# Refining a minibinder against a metal-binding protein

The starting design is a helical minibinder of 89 residues that rests its first two helices against a metal-binding protein. The structures here are computed, and each outcome is a prediction of how binding changes, with no measurement behind it.

Target sequence: MSKLPHIKKPCRDCPFRKDTLKGWLGEERMTEILAADSFVCHKKTYMQCAGHMLINDAANGFVRLAGRLGIELDLSGKEHVFESRDACIAHHKH

Starting design: GPESEGGNEASIMLRAMEDALAYLAARVSSLDPATVRDILNFVEKSGAQVIANIARLNRDTMSPSQMRRFRRVMRDHRRLIREARRLLQ

The predicted pose of the binder on its target:
């Protein structure tokens, strides 16, 4: 099986990182993003976002797909992302 | 930026979708329904997100060459969705 098109760690300006700009995307937009089945990277628009996969885990469709196909995602950088959806949303709320 | 490179980058995503459909086609009689659904969700939802991103980044200004490239991405994505549905009939 070919590997899935995804980023392996959150990029420097990833909206899921704890050090991202407060109030950046707003509560409504970030809630919508986190509720989505998957999220394409805002910079490399053809690749799945590592931050979304790290914060959502099995709620992310690509994480589930990789598990079902036996494909290693080799994700890293979980320490840089918010530990919960609520914390991430609160950070973007302003 | 992403809009000037969108056609080539979108082709990488579209190829990954083709590979996932080839995987499904080779195993259609043995894959469980949840795996089939996750493959289909990848093809449909990831493609829709790429298309939405290209449209968003070019909302106000799209050159004729950018529009032709965007239409090709949309056509290729529709083709992959039709192929996915065919595999399940």
């Amino acid at each position: 099986m070919s590997k899935l098109p995804h980023i392996k760690k959150p990029c420097r300006d990833c909206p899921f990182r704890k050090d991202t700009l407060k109030g950046w995307l707003g509560e409504e937009r970030m809630t919508e993003i986190l509720a989505a089945d998957s999220f394409v990277c805002h910079k490399k628009t053809y690749m799945q976002c590592a931050g979304h996969m790290l914060i959502n885990d099995a709620a992310n469709g690509f994480v589930r797909l990789a598990g079902r196909l036996g494909i290693e995602l080799d994700l890293s950088g979980k320490e840089h992302v918010f530990e919960s959806r609520d914390a991430c949303i609160a950070h973007h709320k302003h | 930026g992403p809009e000037s490179e969108g056609g080539n980058e979108a082709s990488i995503m579209l190829r990954a979708m083709e590979d996932a459909l080839a995987y499904l086609a080779a195993r259609v009689s043995s894959l469980d329904p949840a795996t089939v659904r996750d493959i289909l969700n990848f093809v449909e939802k990831s493609g829709a997100q790429v298309i939405a991103n290209i449209a968003r980044l070019n909302r106000d200004t799209m050159s004729p060459s950018q529009m032709r490239r965007f239409r090709r991405v949309m056509r290729d994505h529709r083709r992959l969705i039709r192929e996915a549905r065919r595999l399940l009939q």

On binder helix 1, Glu9, Ile12 and Met13 gather around the target's Tyr46, and Met13 also meets target Pro5. Further along, Asp19 hydrogen-bonds to target Ser2, and Tyr23 lies against target Leu69.

Binder helix 2 begins beside a helical stretch of the target. Its Asp38 forms salt bridges with target Arg64 and Arg68, and the binder's Asp32 and Thr35 also engage that second arginine. Binder Phe42 sits on target Phe62 and Leu65. The helix then follows a target loop, where binder Gln49, Val50 and Asn53 meet Val40, Tyr46 and Thr45, respectively.

## 1. A10K/D19L

Both substitutions fall in binder helix 1. Ala10 has no lasting contact with the target, while Asp19 makes the hydrogen bond to target Ser2. The modelled interface deteriorates relative to the starting design.

The variant cannot be placed reliably, so its contacts are unknown. Leucine cannot keep the side-chain hydrogen bond, which is one plausible cost, but the added lysine may also contribute. The starting design remains the current lead.

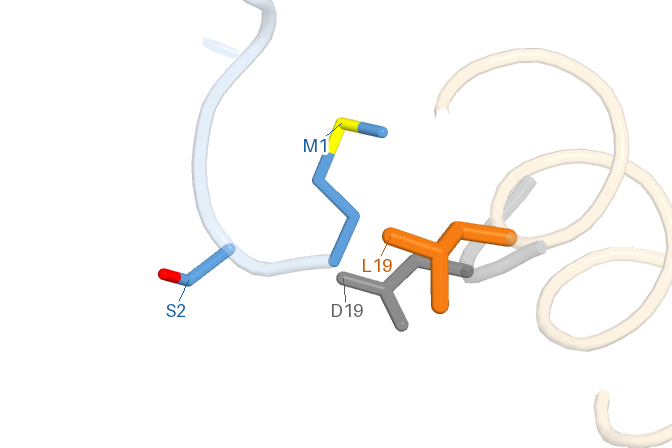
D19L beside target Met1 and Ser2, with the old side chain in gray, the new one in orange and target residues in blue. Only one of the repeated predictions is pictured each time, with dashes for its possible hydrogen bonds; only those that persist from model to model count as bonds in the text.

## 2. F42R

Arginine replaces Phe42, the helix 2 residue that covers target Phe62 and Leu65. The modelled interaction gets weaker, and the substitution is dropped.

No dependable binding arrangement emerges. A flexible, charged side chain is probably a poor substitute for an aromatic ring on this hydrophobic patch, and the nearby target Arg64 and Arg68 may repel it.

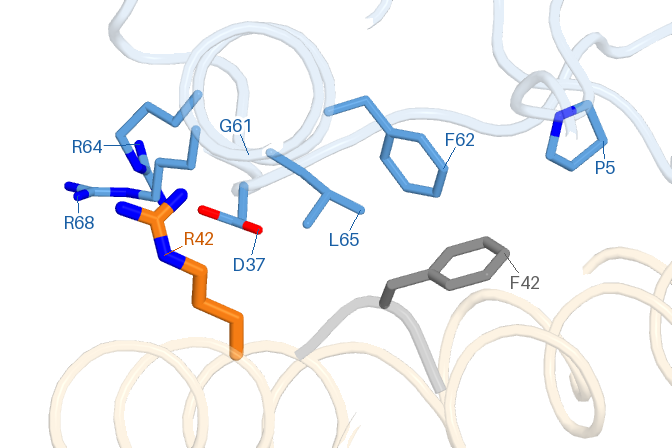
F42R laid onto the earlier design's pose, among target residues including Phe62, Arg64, Leu65 and Arg68.

## 3. A10E/A34I

This design changes two binder alanines: Ala10, which has no steady partner, and Ala34 in helix 2, which grazes target Arg68. The modelled interaction stays about the same.

Glu10 now rests against target Tyr46, and binder Val50 picks up target Thr45, but Ile34 still only brushes the arginine. Extra contacts need not add up to a predicted gain. Neither substitution is kept.

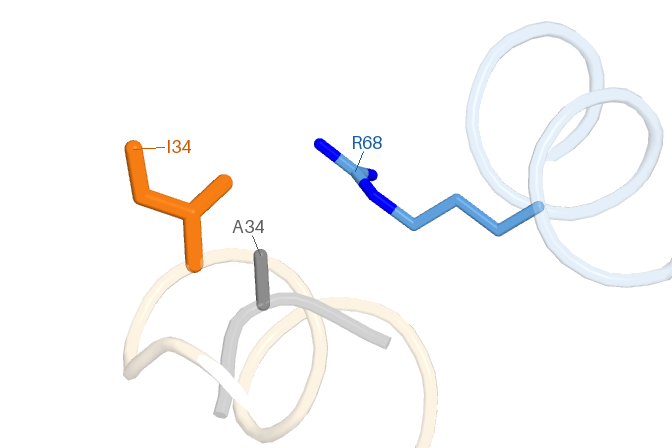
A34I next to target Arg68.

## 4. E9L/T35Q

Binder Glu9, which leans on target Tyr46, becomes leucine, and Thr35, which leans on target Arg68, becomes glutamine. The pair is computed to be unfavorable.

The binder's placement becomes too uncertain to read contacts from. Glutamine may fit poorly where the compact threonine sat, or losing the glutamate may matter, and the two effects cannot be separated. The current lead is unchanged.

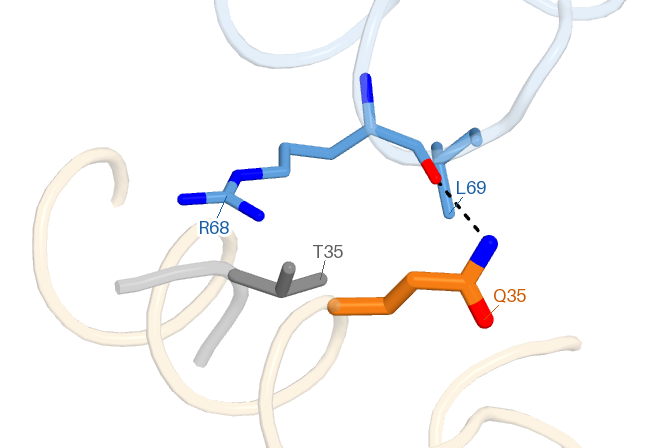
T35Q with target Arg68 and Leu69.

## 5. I12A

Ile12 in binder helix 1 presses against target Tyr46, and this design trims it to alanine. The modelled interface improves, and I12A enters the current lead.

Ala12 makes only a glancing contact with target Pro5. Since removing side-chain bulk helps, the branched isoleucine may have crowded the tyrosine or kept the helix from settling against the target.

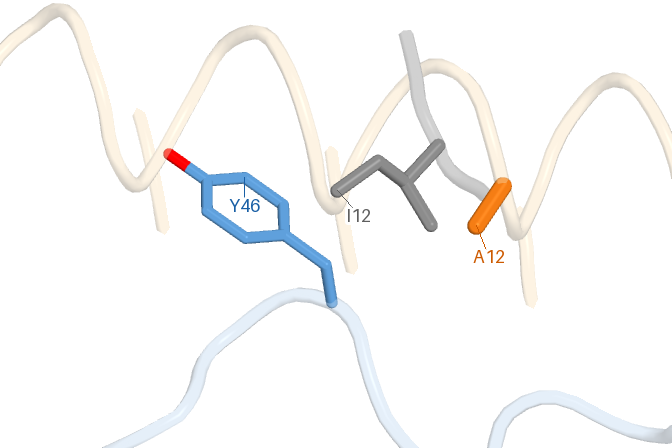
I12A beside target Tyr46.

## 6. L57F

In the current lead, Leu57 near the end of helix 2 contacts target Thr45. With phenylalanine there, the modelled interaction gets weaker.

The ring still meets Thr45, but binder Ala16 loses its contact with target Pro5, and binder Ser46 loses a hydrogen bond to target Gln48. The larger, stiffer side chain may nudge both helices out of position. Leucine stays.

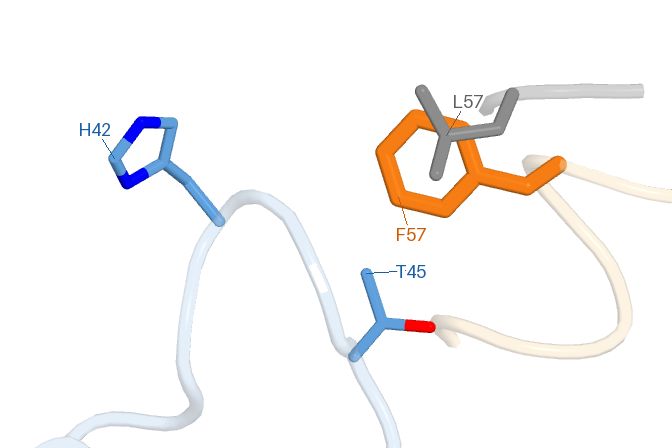
L57F near target His42 and Thr45.

## 7. N8Q

Asn8, early in helix 1, has no persistent target contact. Glutamine keeps its amide and adds one methylene group. The substitution is computed to be favorable and joins I12A in the current lead.

The contacts do not explain this result. Gln8 also has no steady partner, and binder Ala16 and Leu57 lose their packing against target Pro5 and Thr45. Glutamine generally suits helices better than asparagine, so an effect within the binder is possible.

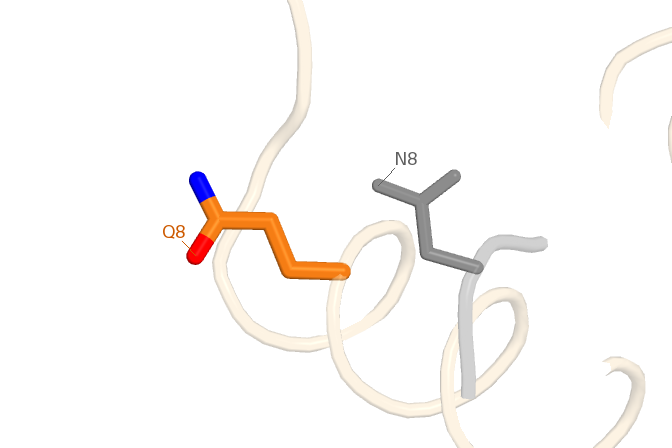
N8Q with the old binder laid onto the new pose, and no target residue near enough to draw.

## 8. E9F

Binder Glu9, by now only skimming target Tyr46, becomes phenylalanine. The modelled interface deteriorates sharply, and the design is set aside.

Phe9 makes just a faint contact with target Thr45, and the whole binder shifts. Its Tyr23 trades target Lys3 for Leu69, its Asp38 leaves target Leu65 and gains a salt bridge to Arg64, and its Gln49 loses target Val40. Both designs with a hydrophobic residue at position 9 have fared worse, suggesting a preference for glutamate, though only this one tests the position alone.

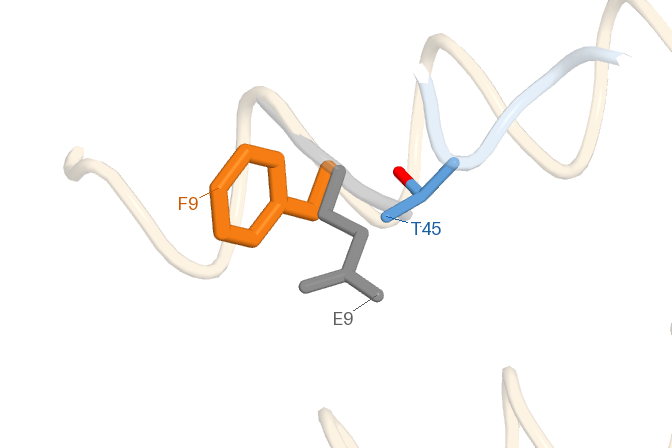
E9F near target Thr45, with the old binder laid onto the new pose.

## 9. A12E

Binder Ala12, in light contact with target Tyr46, is replaced by glutamate. The modelled interaction is essentially unchanged.

Glu12 touches the tyrosine just as lightly. Elsewhere, binder Met13 and Leu57 gain contacts with target Thr45, and binder Asn41 hydrogen-bonds to target Asp37, without a net benefit. Position 12 evidently tolerates a longer side chain, so isoleucine's drawback may have been its branching. The current lead keeps alanine.

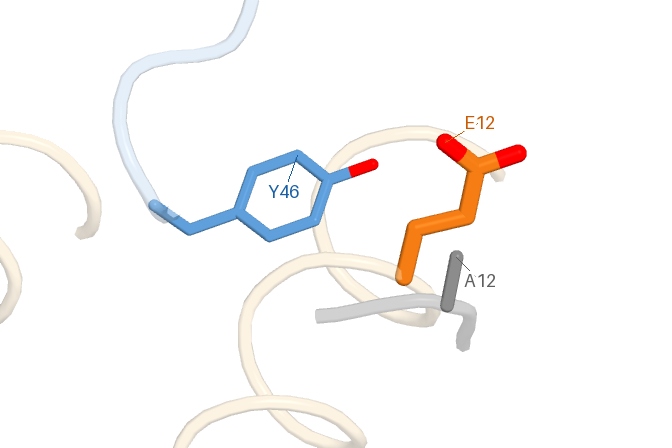
A12E beside target Tyr46.

## 10. T35E

Thr35, at the start of binder helix 2, lies against target Arg68 and here becomes glutamate. The modelled interaction gets much weaker, so threonine is retained.

An acid beside an arginine might be expected to form a salt bridge, yet no trustworthy complex is predicted. With binder Asp32 and Asp38 nearby, another negative charge may be excessive. Alternatively, the site may need a compact side chain, which would also fit the design containing T35Q.

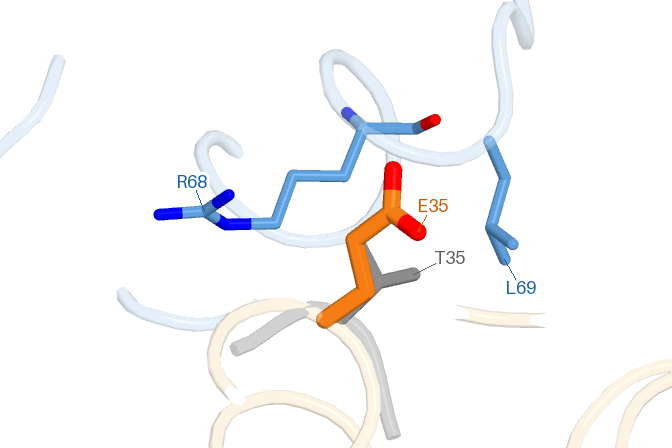
T35E with target Arg68 and Leu69.

## 11. I39T/F42G

Two hydrophobic residues of helix 2 change together. Ile39 brushes target Leu65, while Phe42 now nestles among target Pro5, Phe62 and Leu65. The combination is computed to be strongly unfavorable and is discarded.

The binder no longer has a well-defined position. Glycine removes the whole ring and tends to destabilize helices, and threonine offers less hydrophobic surface than isoleucine. Either could contribute, although F42R independently points to the importance of the phenylalanine.

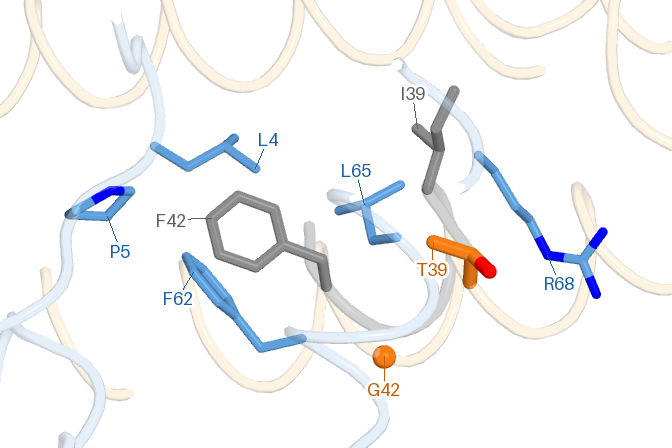
I39T/F42G laid onto the earlier design's pose, with target Leu4, Pro5, Phe62, Leu65 and Arg68.

## 12. A20S

Ala20 in helix 1 sits against target Pro5, and serine adds a hydroxyl group to it. The modelled interface holds about level.

Ser20 only grazes target Leu4 and Pro5, whose nonpolar side chains offer a hydroxyl little. The same three contacts that appeared elsewhere with A12E turn up again, so they are probably not specific to either substitution. Serine is not carried forward.

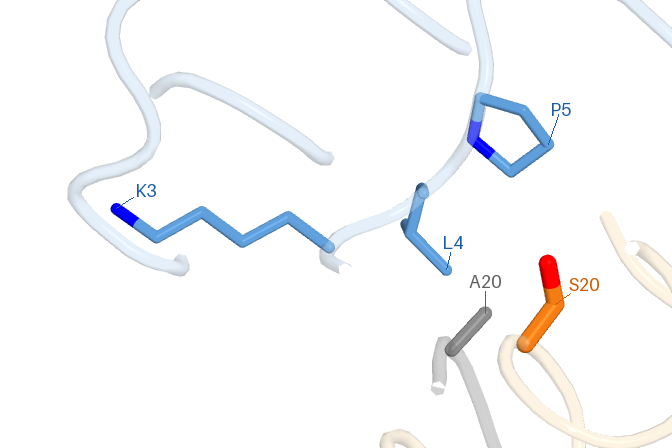
A20S facing target Lys3, Leu4 and Pro5.

## 13. P2E/L31A/L57E

Two of these positions lie in binder loops: Pro2 has no steady target contact, and Leu31 just reaches target Leu69. Leu57 in helix 2 has no stable partner in the current lead. The modelled interface improves, and all three substitutions are kept.

Glu57 both packs against target Thr45 and hydrogen-bonds to it, while Glu2 and Ala31 make no lasting contacts. Target Asp37 gains a hydrogen bond from binder Asn41 and a contact with binder Lys45. Unlike leucine or phenylalanine, glutamate can accept a hydrogen bond, which makes position 57 a plausible source of the gain, though no design isolates it.

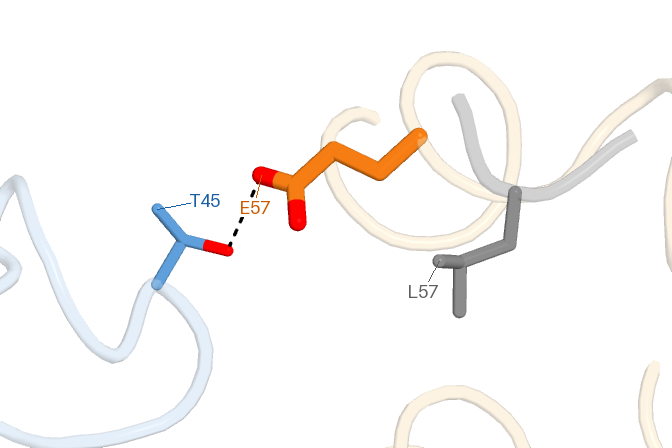
L57E next to target Thr45.

## 14. Y23F/K45Y/Q49N

In helix 1, Tyr23 rests on target Lys3 and Ile71. In helix 2, Lys45 meets target Asp37 and Gln49 meets target Val40. With all three replaced, the modelled interaction gets weaker.

Phe23 adds target Leu4 to its contacts, and Tyr45 spreads over target Ala36, Asp37 and Ser38. However, the shorter Asn49 loses hold of the target, and the hydrogen bonds from binder Asn41 to Asp37 and from binder Ser46 to Ser38 disappear. These losses may outweigh the added packing, but no single substitution can be blamed. The current lead stands.

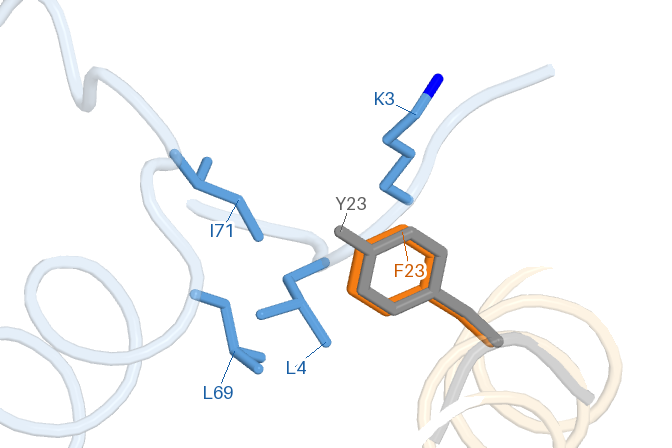
Y23F among target Lys3, Leu4, Leu69 and Ile71.

## 15. S46N

Ser46 in helix 2 hydrogen-bonds to target Ser38 and Gln48. Replacing it with asparagine is computed to be roughly neutral.

Asn46 makes only slight contacts with target Ser38, Val40 and Gln48. The contacts do not show why giving up the hydrogen bonds costs so little, though such bonds can be worth little when water could replace them. Serine stays in the current lead.

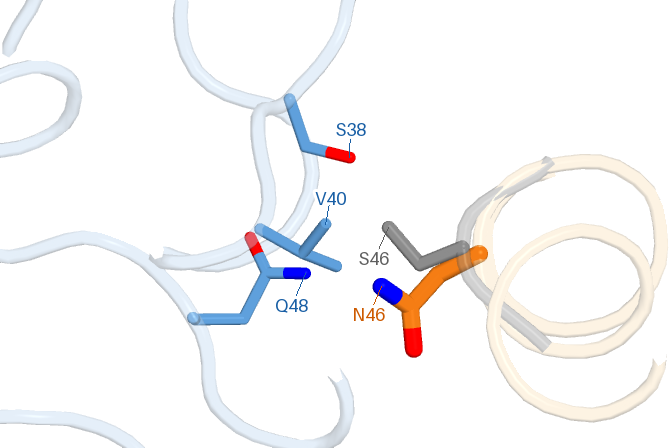
S46N with target Ser38, Val40 and Gln48.

## 16. A12E/A20M

Two alanines of helix 1 are lengthened. Ala12 lightly touches target Tyr46, and Ala20 skims target Lys3, Leu4 and Pro5. The modelled interaction gets stronger, and this design becomes the current lead.

Glu12 hydrogen-bonds to target Tyr46, and Met20 settles against target Leu4 and Pro5. The gain comes even though binder Leu24 loses target Leu4, Gln49 loses target Val40, and Ser46 loses its bond to target Ser38. Methionine's flexible, nonpolar chain probably fills space that alanine and serine cannot. A12E alone was neutral, but in an earlier lead and without this hydrogen bond, so both substitutions may contribute.

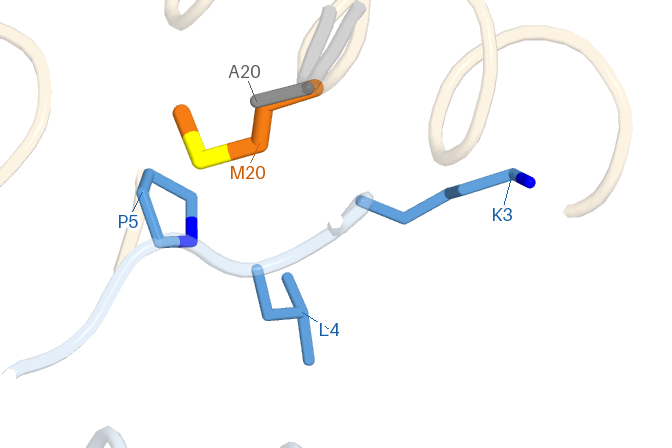
A20M facing target Lys3, Leu4 and Pro5.

## The final design and what the target favors

Design 16 is the best overall, with predicted binding far stronger than that of the starting design. It carries P2E/N8Q/I12E/A20M/L31A/L57E.

Final design: GEESEGGQEASEMLRAMEDMLAYLAARVSSADPATVRDILNFVEKSGAQVIANIARENRDTMSPSQMRRFRRVMRDHRRLIREARRLLQ

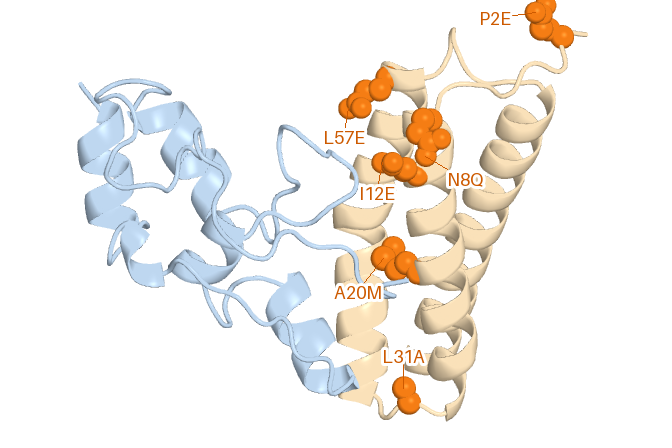
The final complex, with the target in pale blue, the binder in pale orange and side chains that differ from the start as orange spheres.

The predictions favor a hydrophobic anchor on binder helix 2, where Phe42 covers target Gln48, Phe62 and Leu65. Beside it, a compact Thr35 rests on target Arg68, and Asp38, which was never varied, pairs with target Arg64 and Arg68. The rest of the helix meets target loops mostly through polar residues: binder Asn41 and Lys45 at Asp37, binder Ser46 at Gln48, and binder Asn53 and Glu57 at Thr45.

On helix 1, the favored design has a flexible hydrophobic residue at position 20 for target Leu4 and Pro5, and keeps Tyr23 against target Lys3 and Ile71. Target Tyr46 is surrounded by binder Met13, Ala16 and Val50, with Glu12 as its hydrogen-bond partner. Glutamine is preferred to asparagine at binder position 8, despite making no steady contact.

On the binder, the predictions argue against giving up the ring at position 42, against glutamate at 35, against phenylalanine at 9 or 57, and against branched isoleucine at 12.